Nanobody variants against a Pseudomonas C-type lysozyme inhibitor domain-containing protein

The target was a C-type lysozyme inhibitor domain-containing protein from Pseudomonas.

Target sequence: MRTLIAVSLASLLAGCSHWPSTAQTPWTRWSCDNGTRLDWRYADGSQDSVEIRLGADAAPQRLKKEPSTFGSTYSDGVLTFNDKGSEGLVYRVADDELLAHGCRAP

Starting nanobody, numbered sequentially rather than by an antibody scheme: QLQLVESGGGLVQAGGSMRLSCAASRNIPLASMGWHRQAPGKQRELVAKILLDVPHYADSVKGRFTISRDNTKNTVYLQMNSLKVEDTAVYYCAAKPFGERPRYWGQGTQVTVSS

The two are predicted to dock like this:
Amino acid sequence: MRTLIAVSLASLLAGCSHWPSTAQTPWTRWSCDNGTRLDWRYADGSQDSVEIRLGADAAPQRLKKEPSTFGSTYSDGVLTFNDKGSEGLVYRVADDELLAHGCRAP
Amino acid sequence: QLQLVESGGGLVQAGGSMRLSCAASRNIPLASMGWHRQAPGKQRELVAKILLDVPHYADSVKGRFTISRDNTKNTVYLQMNSLKVEDTAVYYCAAKPFGERPRYWGQGTQVTVSS
């Protein structure tokens, strides 16, 4: 009977060794026509937000999903990321500058 | 060349409503369309814009003004409610086509809000 308690404790330790999977998925990595690399991923399980970065050294920015008729659009008021199926686009909001376009899987 | 054709504007009493329209002369996707305004003696300021269907507003108009775009007509609308005398200005349509240089501007339309 004491041996069963030890197995139960080992099971709890095995559960503790499984660091909870983050809600984050691996980076999706796209190449863009201007030579920029766009990395993006869903930031929660509901697809209501993404993280993006333009280039491997850039800090990720978290963008919320917005209503759109141009495919899927995400923004934080600084950047706007749009995936219109045929390509991804990234705009800077302040001056409407197109930072990346033609973004797609290699 | 992109031309912007504005309509609407005029005189309205404070507390009233007005709708502005701006149509682009080319049937192409526009990355950004919107409205700036310039009151006498002031700098031109952003009022509202749509960037790929995402609206952005100046703080002074949030909750009172609504911008929308009809993609099939390359037209943007500004619904202005609860107008104040401080909203009196020339309103300019602005648009930035995908991948093009600096914004195109309309000729402006006068909005006058009387007390």

All structures and outcomes described here were computed, and none was measured in the laboratory.

The first variant carried S32H in CDR1, where the serine had rested against target D96 and hydrogen-bonded to it. It ranked worse than the starting design, which remained the parent sequence (the best design so far, from which each variant was made). The nanobody could not be placed reliably on the target, possibly because a histidine ring needed more room beside D96 than the small serine.

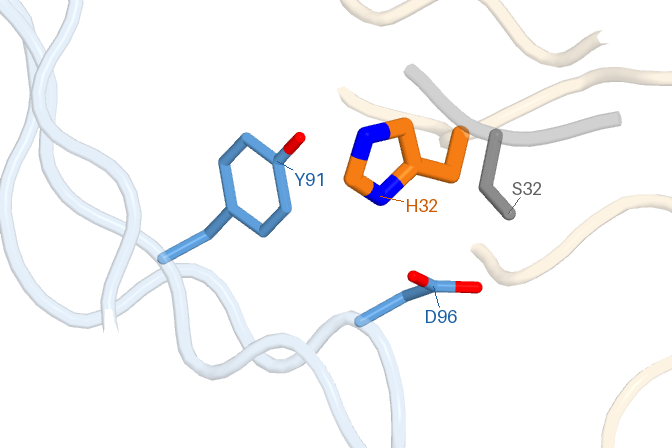
S32H near target Y91 and D96, with the old side chain in gray, the new one in orange and target residues in blue. In every panel, a dashed line is a polar contact in that particular model; the description keeps to bonds found in a majority of the models.

L52Y replaced a CDR2 leucine that lay against target N82 and Y91. The ranking was essentially unchanged, and the edit was not kept. The nanobody shifted, bringing the tyrosine onto target L89 and letting binder H56 touch and hydrogen-bond to target Y91. Binder D53 also came close to target E87, and repulsion between these acids may have offset the gains.

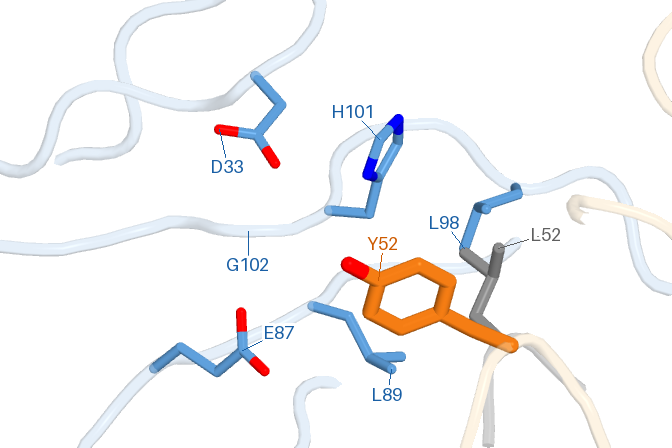
L52Y in superimposed models, with target residues including E87, L89, L98 and H101.

In CDR3, G99I added a branched side chain where glycine had made no consistent contact with the target. This variant ranked better and became the parent sequence. The isoleucine found no steady partner either, but hydrogen bonds appeared between binder K49 and the target A94 backbone, the binder L51 backbone and target Y91, and the binder L52 backbone and target S68. Binder R103 lost its salt bridge to target D96. The benefit was probably indirect, perhaps from a less flexible loop.

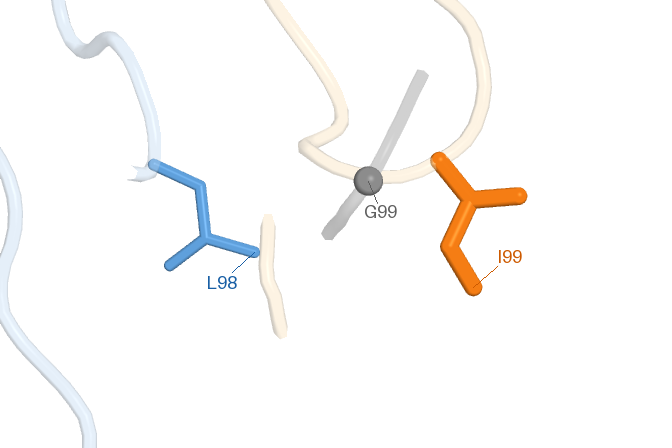
G99I, shown with target L98.

D53G removed a CDR2 aspartate that sat against target S68 and F70 and hydrogen-bonded to both the backbone and side chain of target T69. The variant was predicted to bind far more weakly and was dropped. Glycine only grazed target P67 and F70, suggesting that the aspartate's carboxylate had anchored CDR2 to this target loop.

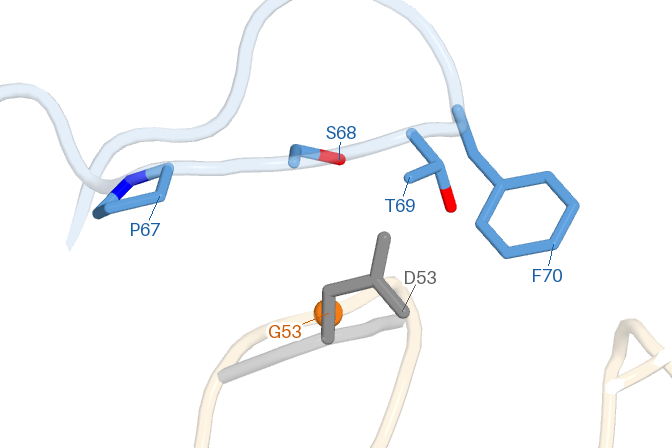
D53G beside target P67, S68, T69 and F70.

K49A shortened a CDR2 lysine that formed a salt bridge with target D96, lay against V93 and D96, and hydrogen-bonded to the backbone of V93 and A94. The edit was expected to reduce affinity sharply, so lysine stayed. Alanine made no lasting contact, and binder K96 lost a hydrogen bond to the target D96 backbone. The site appeared to need a long, positive side chain able to reach both the acid and the nearby backbone carbonyls.

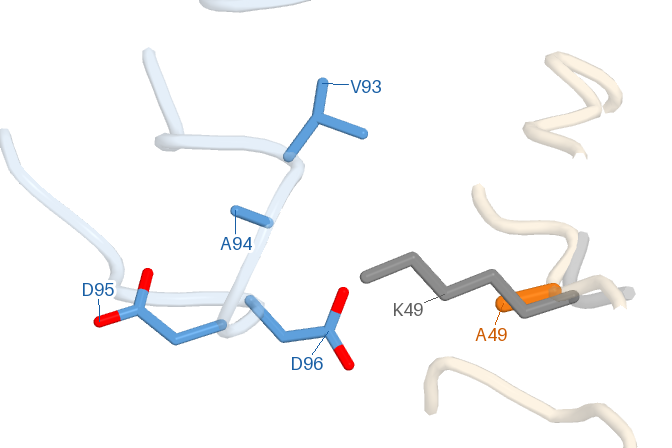
K49A with target V93, A94, D95 and D96.

L52R put a positive charge in place of the leucine, which in this parent touched target F70, N82 and L89 and hydrogen-bonded through its backbone to S68. It ranked far worse and was set aside. In a shifted pose, the arginine lay near target K84, while binder K49, L51 and D53 lost hydrogen bonds to target A94, Y91 and T69, respectively. Repulsion from K84 was a plausible cause.

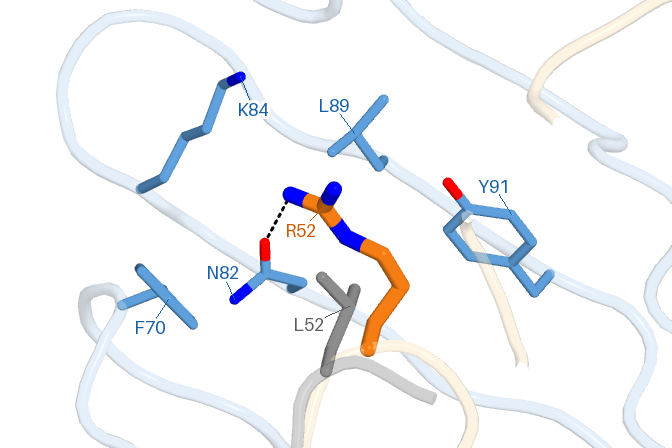
L52R among target F70, N82, K84, L89 and Y91.

L52I+R103P changed that same leucine together with a CDR3 arginine that then only brushed target D95 and D96. The pair ranked far worse, and neither edit was kept. No dependable model of the complex emerged. Branching close to the backbone at position 52 or proline's constraint on CDR3 could have been responsible, but the two effects could not be separated.

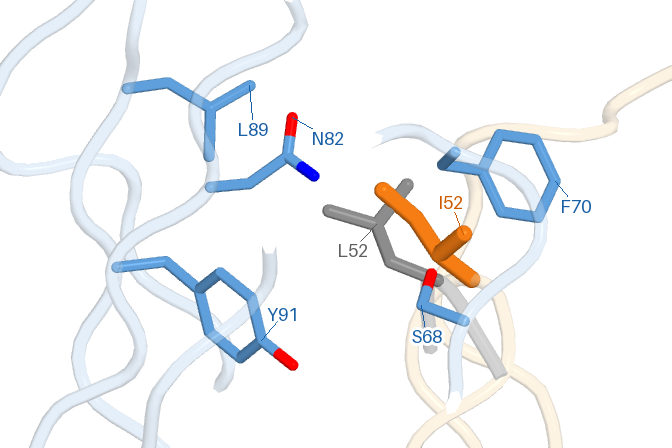
The L52I edit of L52I+R103P in superimposed models, with target S68, F70, N82, L89 and Y91.

V54T+H56Y altered CDR2 at a valine that touched target E66 and a histidine that touched target V93. Together the edits were predicted to stabilize the complex, and both entered the parent sequence. Threonine kept the E66 contact and added a hydrogen bond, while tyrosine stayed on V93. Binder A31, L51 and D53 gained contacts with target Y91, V93 and T69, respectively. Binder K49 lost its packing against V93 and its bond to target A94, and L51 lost its backbone bond to Y91. A hydroxyl on a valine-sized side chain seemed well suited to E66, although neither edit was tested alone.

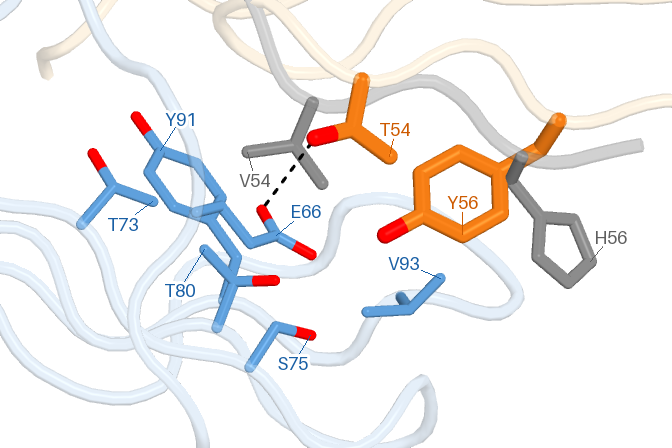
V54T+H56Y with target E66, T73, S75, T80, Y91 and V93.

L52Y+I99V replaced the leucine, now against target F70, T73 and N82, and trimmed the isoleucine, which lightly touched target L98. Much weaker binding was predicted, and the parent sequence stood. The nanobody shifted, with tyrosine on target L89, Y91 and L98 and valine lacking a steady partner. Binder L51 moved from target V93 to D96, binder Y56 bonded to Y91, and binder A31 and D53 lost their packing against target Y91 and S68, respectively. L52Y alone had been neutral in an earlier parent, so the loss could have reflected I99V, the changed background or the combination.

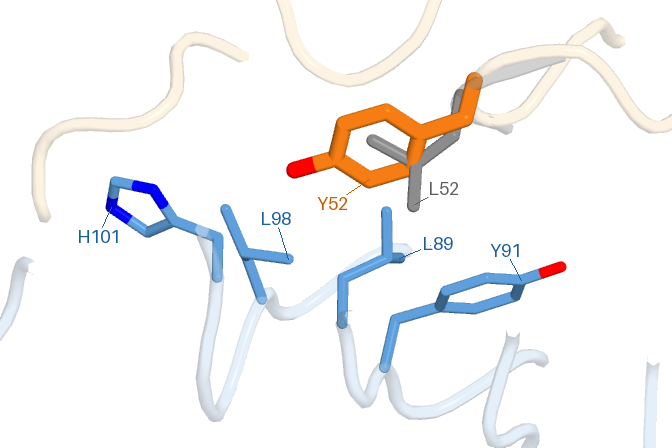
The L52Y edit of L52Y+I99V in superimposed models, with target L89, Y91, L98 and H101.

F98Q exchanged a CDR3 phenylalanine lying against target F70 and L89 for a polar glutamine. The edit was expected to enhance affinity and was carried forward. Glutamine made only glancing contact with target F70, K84, L89, Y91 and L98. These contacts did not explain the gain, though the aromatic ring was evidently dispensable in the model.

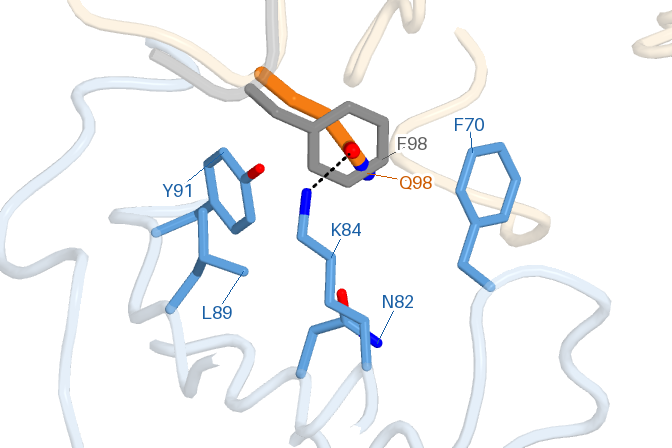
F98Q near target F70, N82, K84, L89 and Y91.

T54R placed arginine where the threonine had touched and hydrogen-bonded to target E66. The variant ranked far worse, and threonine was retained. Arginine formed a salt bridge with E66, hydrogen-bonded to target S75 and touched T80, but the pose shifted. Binder A31 left target Y91, binder L51 moved from target V93 to D96, binder K96 traded its D96 contact for a bond to the target D95 backbone, and binder Q98 settled against target L98. Making room for the long side chain probably cost more than the charge pair returned.

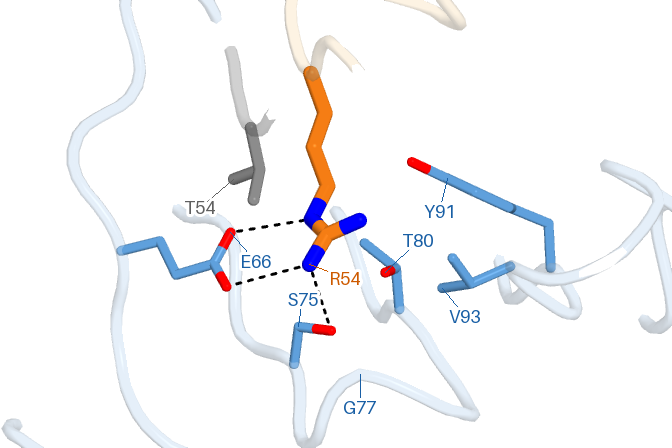
T54R with target E66, S75, G77, T80, Y91 and V93.

L52V+I99L made two conservative swaps, at the leucine contacting target F70 and N82 and at the isoleucine grazing target L98. The combination was predicted to destabilize the complex greatly and was not adopted. The nanobody took up a different pose, with valine on L98 and the new leucine's backbone bonded to target E97. Side-chain shape seemed to matter at one or both positions, since both had remained hydrophobic.

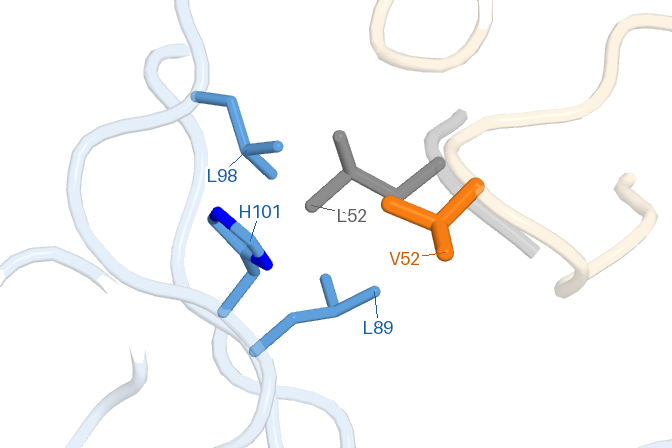
The L52V edit of L52V+I99L in superimposed models, with target L89, L98 and H101.

Y56I substituted isoleucine for the CDR2 tyrosine resting on target V93. A large drop in affinity was predicted, so tyrosine remained. Isoleucine only skimmed target Y91, and binder T54 no longer packed against target E66. Histidine and tyrosine had both reached V93, suggesting that a flat ring fitted here better than a shorter, branched side chain.

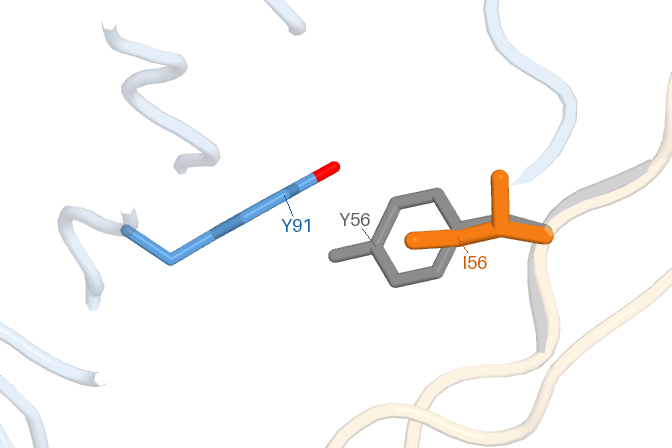
Y56I in superimposed models, with target Y91.

L52E+E100Q introduced an acid at the leucine touching target F70 and N82, and neutralized a CDR3 glutamate that lay against target H101. This variant ranked far worse and was discarded. In a shifted pose, E52 formed a salt bridge with target K84 and touched L89 and Y91, while the Q100 backbone bonded to target E97. Binder L51 left target V93, and binder D53 and T54 lost hydrogen bonds to target T69 and E66. The new charge pair may have drawn CDR2 out of position, but a contribution from E100Q could not be excluded.

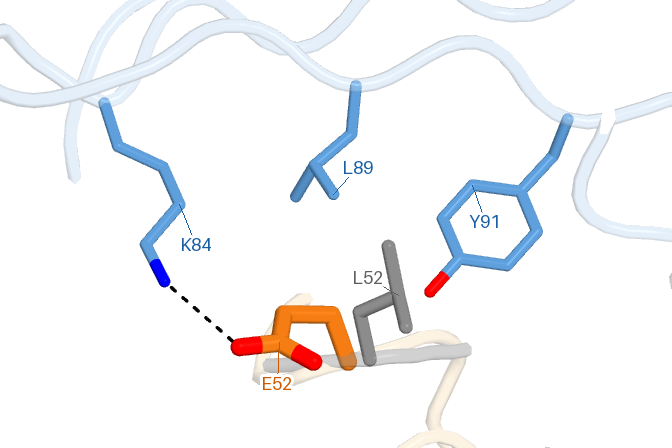
The L52E edit of L52E+E100Q in superimposed models, with target K84, L89 and Y91.

R103K swapped one positive residue for another where the arginine, in this parent, formed a salt bridge with target D96 and hydrogen-bonded to the D95 backbone. The variant was predicted to bind much more weakly, and arginine was kept. Lysine scarcely reached D96. Arginine's longer reach and multiple hydrogen-bond donors may have mattered here, although G99I had earlier ranked better while losing the same salt bridge.

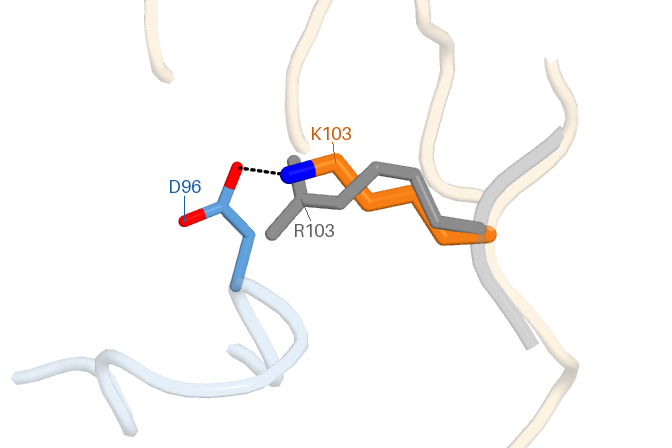
R103K in superimposed models, with target D96.

K49E reversed the charge of the lysine that paired with target D96 and hydrogen-bonded to the V93 and A94 backbone. It ranked far worse than the parent sequence and was dropped. The prediction settled on no reliable pose. Glutamate would probably repel D96 and could not donate the lysine's hydrogen bonds, consistent with the result for K49A.

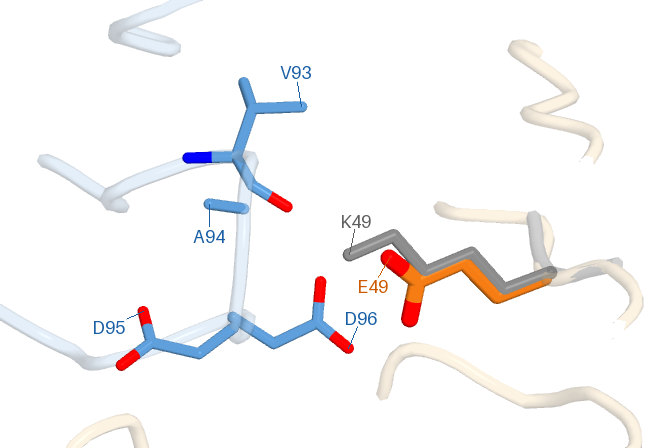
K49E in superimposed models, with target V93, A94, D95 and D96.

L51Y enlarged a CDR2 leucine that nestled against target Y91 and V93. The edit was expected to reduce affinity substantially and was not retained. The nanobody's placement was too uncertain to assign new contacts. A rigid phenol ring may have been too bulky for the space that leucine filled.

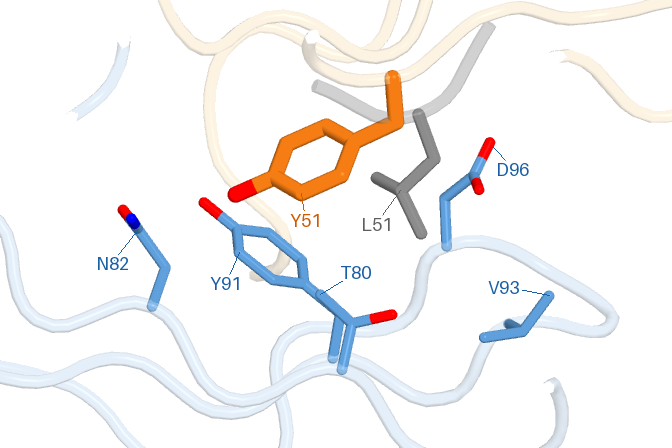
L51Y in superimposed models, with target T80, N82, Y91, V93 and D96.

K49S+Y56I changed both the lysine that engaged target V93, A94 and D96 and the tyrosine on V93. The pair ranked far worse, leaving the parent sequence unchanged. No trustworthy pose was obtained. Y56I and other replacements of K49 had each been damaging alone, so both edits probably contributed.

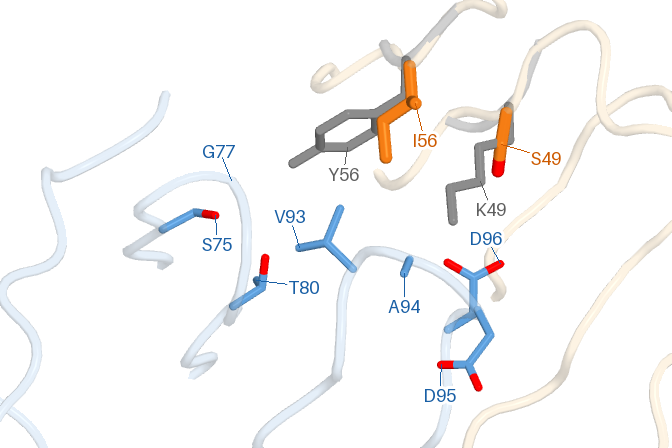
K49S+Y56I in superimposed models, with target residues including T80, V93, A94 and D96.

I99D put an aspartate in place of the CDR3 isoleucine that lightly contacted target L98. It was predicted to destabilize the complex severely, and isoleucine stayed. The nanobody adopted a different pose, in which the aspartate's backbone hydrogen-bonded to target E97 while the two negative side chains lay close together. Charge repulsion, a change in loop shape or both could have accounted for the loss.

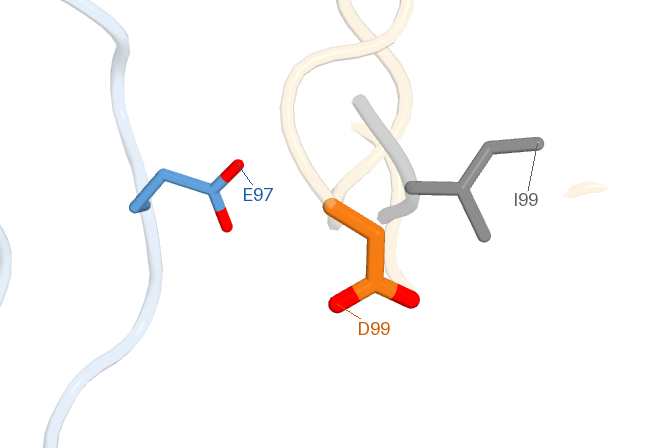
I99D in superimposed models, with target E97.

The best design overall carried V54T+H56Y+F98Q+G99I. It ranked far better than the starting nanobody, and its interface was predicted with confidence.

Final sequence: QLQLVESGGGLVQAGGSMRLSCAASRNIPLASMGWHRQAPGKQRELVAKILLDTPYYADSVKGRFTISRDNTKNTVYLQMNSLKVEDTAVYYCAAKPQIERPRYWGQGTQVTVSS

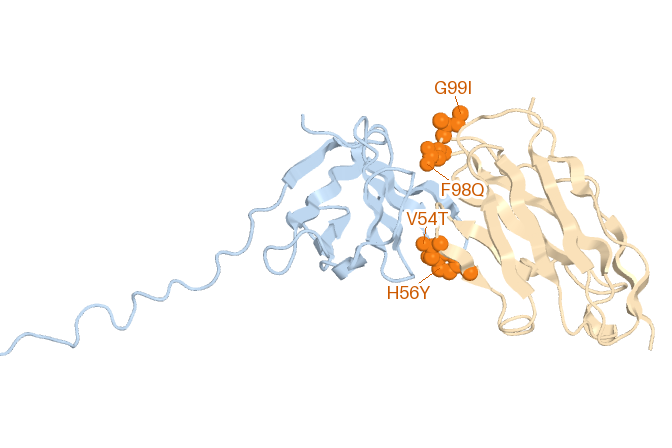
The whole final complex, with the target in pale blue, the nanobody in pale orange and the side chains that differ from the start as orange spheres.

The predictions favored a binder that surrounded target D96 and the neighboring backbone with a small serine at position 32, lysine at 49 and arginine at 103. CDR2 carried much of the remaining interface: leucine at 51 against target Y91 and V93, leucine at 52 against target F70 and N82, and aspartate at 53 bonded to target T69. Threonine at 54 and tyrosine at 56 were favored as a pair, giving target E66 a compact hydrogen-bond donor and V93 an aromatic ring. In CDR3, glutamine at 98 and isoleucine at 99 were preferred despite making little direct contact.

The predictions argued against larger side chains at binder positions 32, 51 and 54, shortening 49 or 53, losing the ring at 56, and placing acids at 49 or 99 or arginine at 52. Variants that gained a salt bridge while shifting the pose ranked far worse, as did several with conservative swaps, so preserving the fit of the existing contacts appeared to count for more than adding a charge pair.